Researcher: The target is a DUF551 domain-containing protein from Alcaligenaceae, possibly one domain of it: MSNWQPVTTNPPAAGQYEARIQMSEGRFLPIMVRYWDGTKWYSRTGRRYTGFGNCGDLSQQSWRPIPTDGGA

The starting binder is a nanobody, numbered sequentially along its chain: EVQLVESGGGLVQPGGSLRLSCAASGGIDDDYIMGWFRQAPGKEREFVAAITMGTGYTAYADSVKGRFTISADNSKNTAYLQMNSLKPEDTAVYYCAKLNDGASFDWGQGTLVTVSS

Co-folded model of the target and the binder:
Amino acid sequence: MSNWQPVTTNPPAAGQYEARIQMSEGRFLPIMVRYWDGTKWYSRTGRRYTGFGNCGDLSQQSWRPIPTDGGA
Amino acid sequence: EVQLVESGGGLVQPGGSLRLSCAASGGIDDDYIMGWFRQAPGKEREFVAAITMGTGYTAYADSVKGRFTISADNSKNTAYLQMNSLKPEDTAVYYCAKLNDGASFDWGQGTLVTVSS
């Protein structure tokens, strides 16, 4: 099961998250990385404001924690 | 401003191959999505393939999976669409697209691909 959360639900902490935009039912653009600063979404590095999570059709935008690989 | 420079279209026989290129310039300092949509006469523009530049995540339309491969050269901000096993129904104008900061697409000028004997 997917652990994707809608962008209308804030992430628990500032940091990077995997981000995804739905094109149509069951079809998605490729996964991106975006930065949540505690109040707004930014580019992966946090240096630039972007539209993900901030504008467009928010109902089609989601995020999840970046998966960890459990170490070496 | 972002500018998309496309190349690679043409006329090819069924079963043939073509490679499309799309280079983005300006204002790019992070991961971003680039890809292709296509539009055949009398039809709506449809998604073909996309890639997240930098990380390499991809997505494909079901109709092209296994035949088309999208790839990237991040040093040139260029995406490539390798189209193999082409069919007459692949005939369309192929538009390069980049996801912009307004969560919508910037579009290239379009490249005609014709698959015909």
């Amino acid at each position: 099961m997917s652990n994707w959360q809608p962008v209308t639900t804030n992430p628990p902490a500032a940091g990077q998250y995997e981000a995804r935009i739905q094109m149509s039912e069951g079809r998605f653009l490729p996964i991106m990385v975006r930065y949540w600063d505690g109040t707004k979404w930014y580019s992966r590095t946090g240096r630039r404001y972007t539209g993900f999570g901030n504008c467009g059709d928010l109902s089609q935008q989601s995020w999840r924690p970046i998966p960890t690989d459990g170490g070496a | 401003e972002v500018q998309l420079v496309e190349s690679g279209g043409g006329l090819v026989q069924p079963g043939g191959s073509l490679r499309l290129s799309c280079a983005a310039s300006g204002g790019i300092d992070d991961d971003y999505i680039m890809g292709w949509f296509r539009q055949a006469p009398g039809k709506e523009r449809e998604f073909v393939a996309a890639i997240t530049m930098g990380t390499g995540y991809t997505a494909y339309a079901d109709s092209v999976k296994g035949r088309f491969t999208i790839s990237a050269d991040n040093s040139k901000n260029t995406a490539y669409l390798q189209m193999n096993s082409l069919k007459p129904e692949d005939t369309a104008v192929y538009y390069c697209a980049k996801l912009n900061d307004g969560a919508s697409f910037d579009w290239g000028q379009g490249t005609l691909v014709t698959v015909s004997s």

Where does it sit?

Modeller: On target strands and loops that include the largely nonpolar stretch from Leu29 to Val33, along with Arg34, Arg44 and Arg48. Every structure and binding effect here is a model's estimate, not a measurement. Each trial edits the best design so far, which we call the reference.

Researcher: Is binder Ala50 to Val, in CDR2, a gain, a loss or neutral?

Modeller: A large predicted loss. Ala50 rests against target Pro30, and with Val the model cannot place the binder reliably. There is probably too little room for a branched side chain.

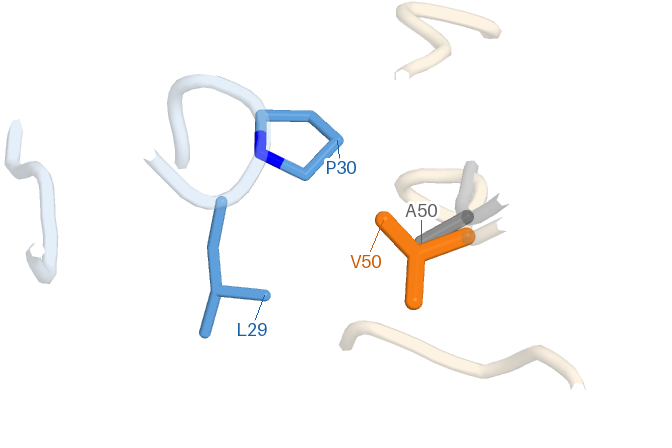
Binder Ala50 to Val beside target Leu29 and Pro30, with the old side chain gray, the new one orange and target residues blue. In every panel, a dashed line is a polar contact in that particular model; the discussion ignores those that don't recur across predictions.

Researcher: Would Thr52 to Ile and Thr55 to Val in CDR2, with Asp101 to Glu in CDR3, change binding?

Modeller: Yes, it is predicted to be much weaker. Thr52 hydrogen-bonds to the backbone of target Ile31, which Thr55 only grazes. Asp101 makes a salt bridge with target Arg48 and a backbone hydrogen bond with Gly51. The variant has no dependable pose. Losing the Thr52 hydroxyl or lengthening the acid could each hurt, but the trial cannot separate them.

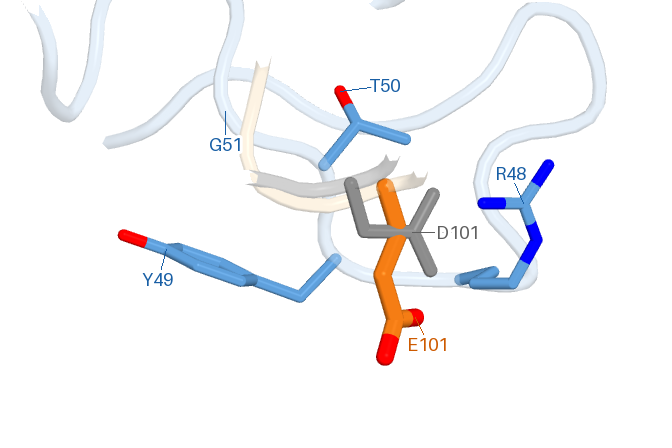
Asp101 to Glu, overlaid on the earlier pose, near target Arg48, Tyr49, Thr50 and Gly51.

Researcher: Does Ile33 to Leu in CDR1 strengthen the hold?

Modeller: No, predicted binding weakens. Ile33 nestles against target Leu29, Pro30 and Met32, whereas Leu leaves the placement uncertain. The two are similar in size and greasiness, so branching likely matters here.

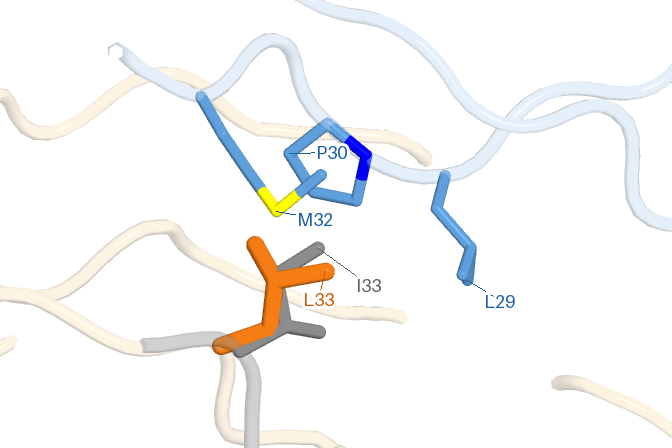
Ile33 to Leu with target Leu29, Pro30 and Met32.

Researcher: Briefly, how does Ala103 to Ser in CDR3 affect binding?

Modeller: It leaves predicted binding about as is. Ala103 lies against target Gly51, and Ser makes no lasting contact, suggesting that this touch contributes little. The reference keeps Ala.

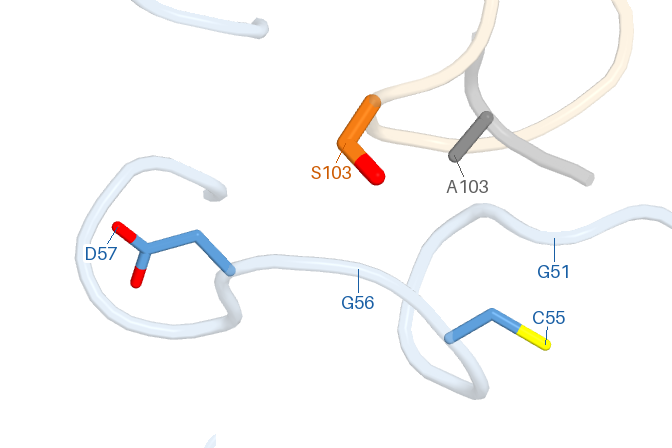
Ala103 to Ser near target Gly51, Cys55, Gly56 and Asp57.

Researcher: What happens with Asp31 to Gly, Tyr57 to Leu and Gly102 to Thr, one in each CDR?

Modeller: Predicted binding decreases. Asp31 hydrogen-bonds to the backbone of target Val33, pairs with Arg34 and leans on Arg44, while Gly merely brushes Met32 and Arg34. Leu57 keeps Tyr's packing on target Ile31 but loses its hydrogen bond to Glu18. Thr102, like Gly, scarcely reaches the target. The lost polar contacts are plausible causes, though neither is isolated.

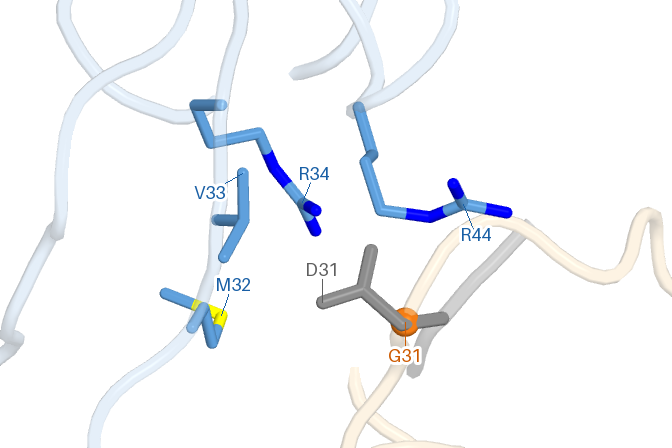
Asp31 to Gly with target Met32, Val33, Arg34 and Arg44.

Researcher: How would you label Asp31 to Asn?

Modeller: A predicted gain, and the new reference. Asn gives up the salt bridge but keeps the bond to the target's Val33 backbone, packs against Val33 and Arg44, and hydrogen-bonds to Arg34 through both backbone and side chain. An amide can donate as well as accept, which may suit this spot better than a charge. Binder Asp29 also gains packing on target Ser43 and binder Thr52 on Met32, while binder Asp30 stops packing on Arg44.

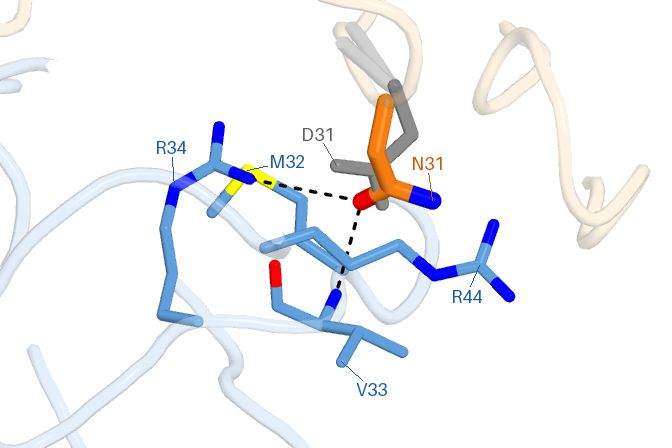
Asp31 to Asn with target Met32, Val33, Arg34 and Arg44.

Researcher: Would Asn31 to Val bind any differently from that reference?

Modeller: Yes, far more weakly in the prediction, with no settled pose. Val's side chain cannot hydrogen-bond to target Val33 or Arg34, which probably explains the drop.

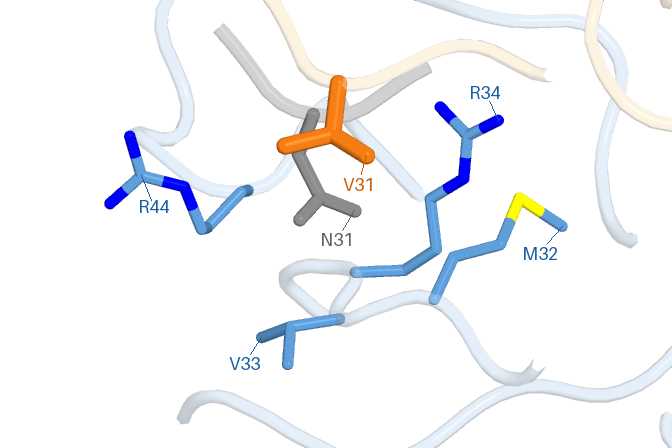
Asn31 to Val with target Met32, Val33, Arg34 and Arg44.

Researcher: Does Ala103 to Ile tighten the grip?

Modeller: No, modelled binding gets weaker. Ala103 now touches target Cys55, and Ile lies on Gly56 instead. Binder Asp29 also trades target Ser43 for a salt bridge with Arg48. Ile may be too bulky for this loop, but the contacts give no clear answer.

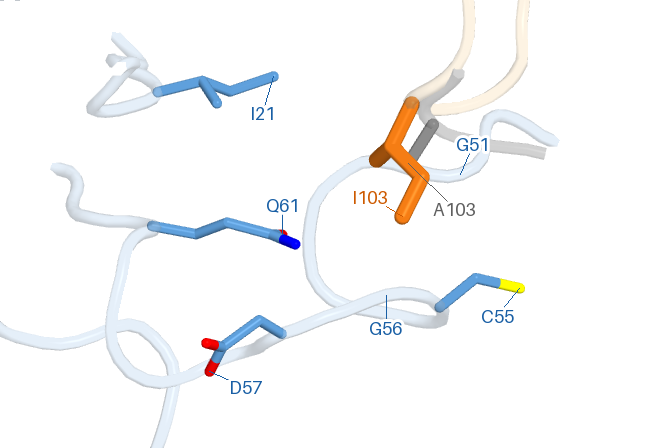
Ala103 to Ile near target Ile21, Gly51, Cys55, Gly56 and Gln61.

Researcher: What does Phe105 to Asp, in CDR3, do?

Modeller: It sharply erodes predicted binding. Phe105 covers target Leu29, and with Asp no reliable complex emerges. A small charged group is presumably a poor partner for that nonpolar side chain.

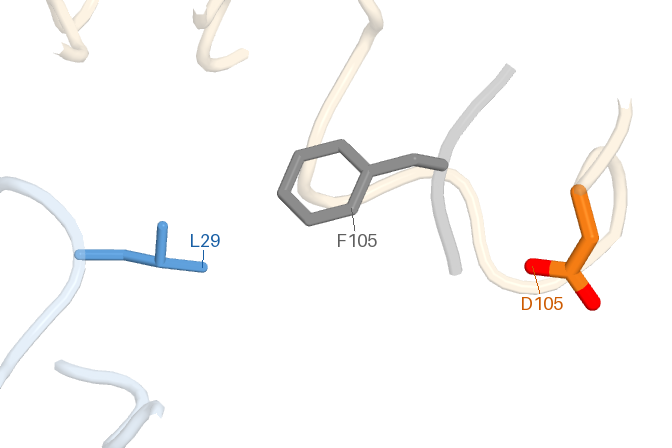
Phe105 to Asp, overlaid on the earlier pose, beside target Leu29.

Researcher: And if the edit is Phe105 to Ile?

Modeller: Predicted binding falls steeply, again without a trustworthy pose. Hydrophobicity alone seems insufficient, so target Leu29 may need the ring's reach or flat face.

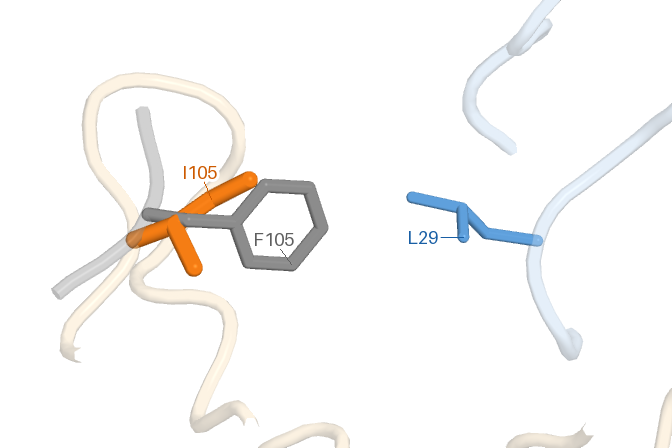
Phe105 to Ile beside target Leu29.

Researcher: Gain, loss or neutral for Asp29 to Leu and Asn31 to Pro in CDR1, with Thr58 to Ile in CDR2?

Modeller: A large computed loss, with the pose unresolved. In the reference, Asp29 rests on target Ser43, Asn31 bonds to Val33 and Arg34, and Thr58 skims Pro30. Proline lacks Asn's hydrogen-bonding groups and constrains the backbone, while Leu removes a charge near target arginines. No single edit can be blamed.

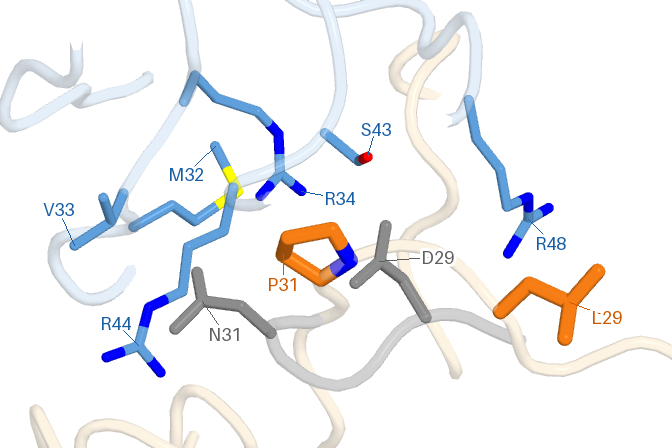
Asn31 to Pro and Asp29 to Leu, overlaid on the earlier pose, near target Val33, Arg34, Ser43, Arg44 and Arg48.

Researcher: Would Asp29 to Gly alone make a difference?

Modeller: Yes, binding is expected to be much weaker, and the model finds no firm placement. Asp29's packing on target Ser43 seems too modest to explain that. Its charge near Arg44 and Arg48 may matter, or Gly may loosen CDR1.

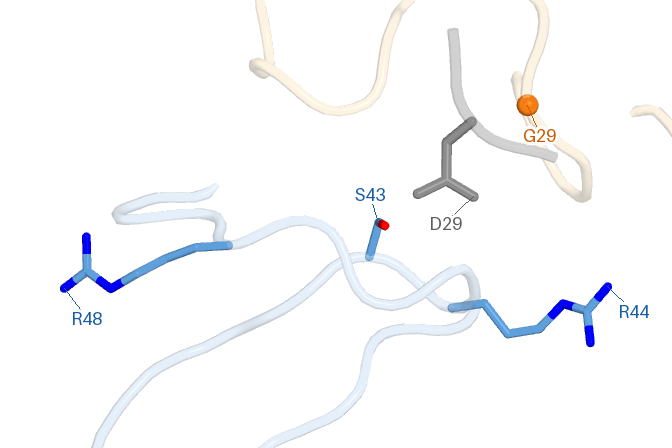
Asp29 to Gly near target Ser43, Arg44 and Arg48.

Researcher: Does Gly27 to Gln, in CDR1, strengthen binding?

Modeller: Yes, in the prediction, and it becomes the reference. Gly27 hardly meets target Arg48, and Gln makes no persistent contact. However, binder Ile28 now packs against Arg48, and binder Asp29 leaves target Ser43 to form a salt bridge with Arg48. The benefit looks indirect, perhaps through the loop's shape.

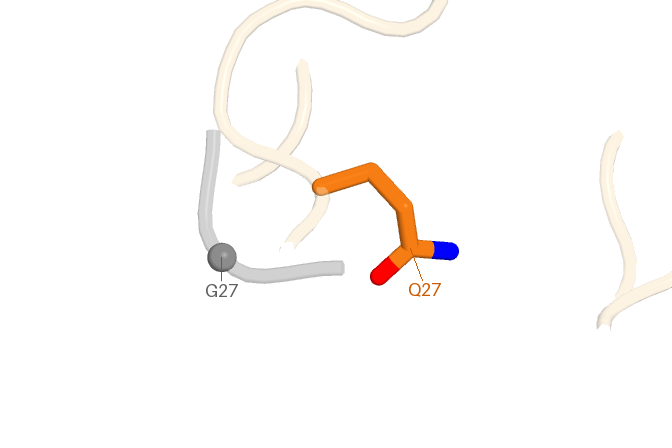
Gly27 to Gln, with no target residue close enough to be drawn.

Researcher: How does Leu99 to Lys, in CDR3, change things?

Modeller: It greatly erodes modelled binding. Leu99 sits against target Ile21 and Met32, whereas Lys lies on Leu29. Binder Asp101 gains packing on target Gly51, but both it and binder Ile28 lose Arg48. A charge probably fits badly in this greasy patch.

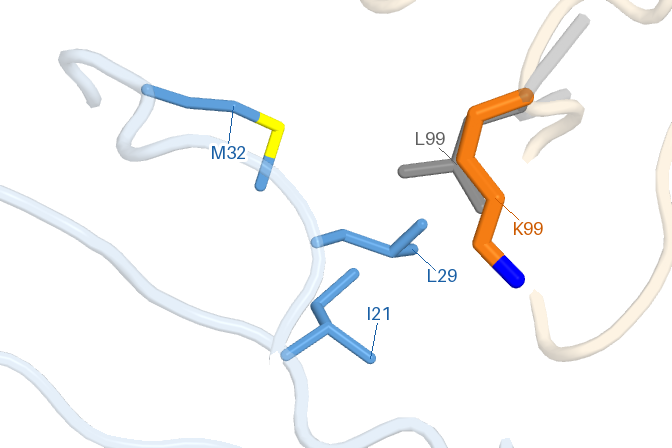
Leu99 to Lys with target Ile21, Leu29 and Met32.

Researcher: Suppose it is Leu99 to Glu. What happens?

Modeller: Predicted binding drops heavily. Glu forms a salt bridge with target Arg34, and binder Gly102 gains a backbone hydrogen bond to Gln61, but the packing on Ile21 and Met32 goes. Both charges lose, suggesting that nonpolar contact matters more here.

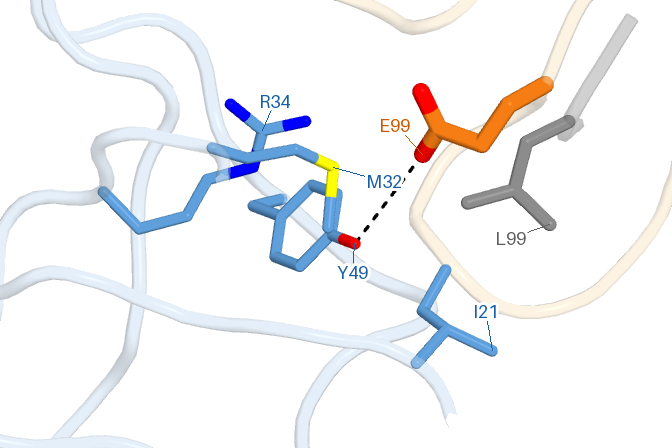
Leu99 to Glu with target Ile21, Met32, Arg34 and Tyr49.

Researcher: How do you label Tyr57 to Arg, Gly102 to Tyr and Ala103 to Val together?

Modeller: A predicted gain, and all three enter the reference. Arg57 turns the hydrogen bond with target Glu18 into a salt bridge and still packs on Ile31, though it nears the like charge of Arg64. Tyr102 only grazes target Cys55 and Gly56, much as Gly did. Val103 keeps Ala's contacts with target Gly51 and Cys55. The salt bridge is a plausible contributor, but credit belongs to the set.

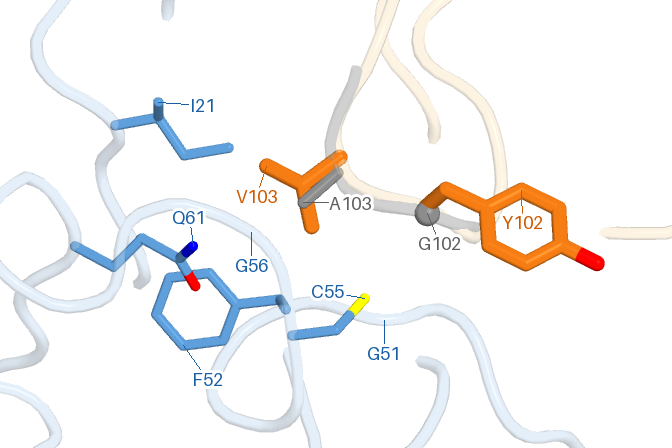
Ala103 to Val and Gly102 to Tyr near target Gly51, Phe52, Cys55 and Gly56.

Researcher: Would Asp30 to Lys in CDR1, with Thr52 to Ile and Val103 to Lys, bind differently?

Modeller: Yes, far more weakly by prediction, with no convincing pose. Lys30 replaces a salt bridge to target Arg44 with likely repulsion. Ile52 lacks the hydroxyl that bonds to the target's Ile31 backbone, and Lys103 puts a long, charged chain where Val meets Gly51 and Cys55. Any of these could contribute.

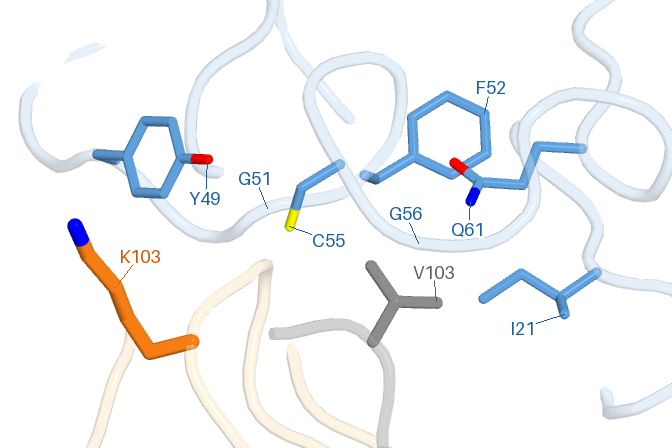
Val103 to Lys, overlaid on the earlier pose, near target Tyr49, Gly51, Phe52 and Cys55.

Researcher: Which design is best overall?

Modeller: The one carrying Gly27 to Gln, Asp31 to Asn, Tyr57 to Arg, Gly102 to Tyr and Ala103 to Val. It is predicted to bind far better than the start, with a confidently modelled interface: EVQLVESGGGLVQPGGSLRLSCAASGQIDDNYIMGWFRQAPGKEREFVAAITMGTGRTAYADSVKGRFTISADNSKNTAYLQMNSLKPEDTAVYYCAKLNDYVSFDWGQGTLVTVSS

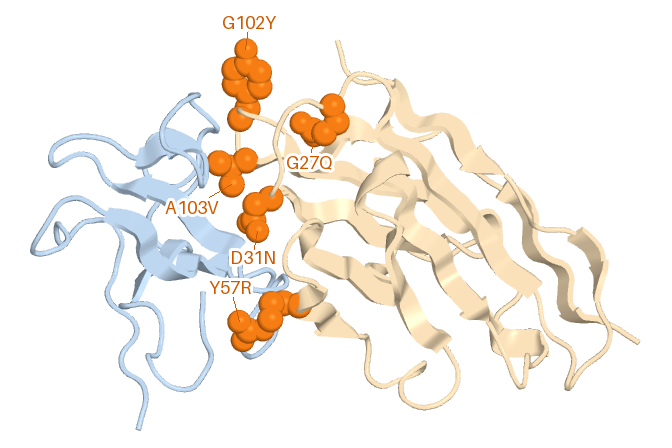
The final complex, with the target pale blue, the binder pale orange and side chains that differ from the start as orange spheres.

Researcher: So what does this target want from a binder?

Modeller: The predictions favor closely fitted nonpolar side chains over target Leu29, Pro30 and Met32: binder Ile33, a small Ala50, an uncharged Leu99 and an aromatic Phe105. Around these, they favor Asn31 bonding to target Val33 and Arg34, and a CDR1 with Gln27 and Asp29 set against target Arg48.

Binder Asp30 facing target Arg44, Asp101 facing Arg48, Thr52 on the Ile31 backbone and Arg57 facing Glu18 complete the polar rim, though none is tested alone. Binder position 103 tolerates Ser and appears to accept Val, but fares worse with Ile.

The predictions argue against charging or reshaping the nonpolar center, removing the side chain at binder position 29, or giving up the hydrogen bonds at position 31.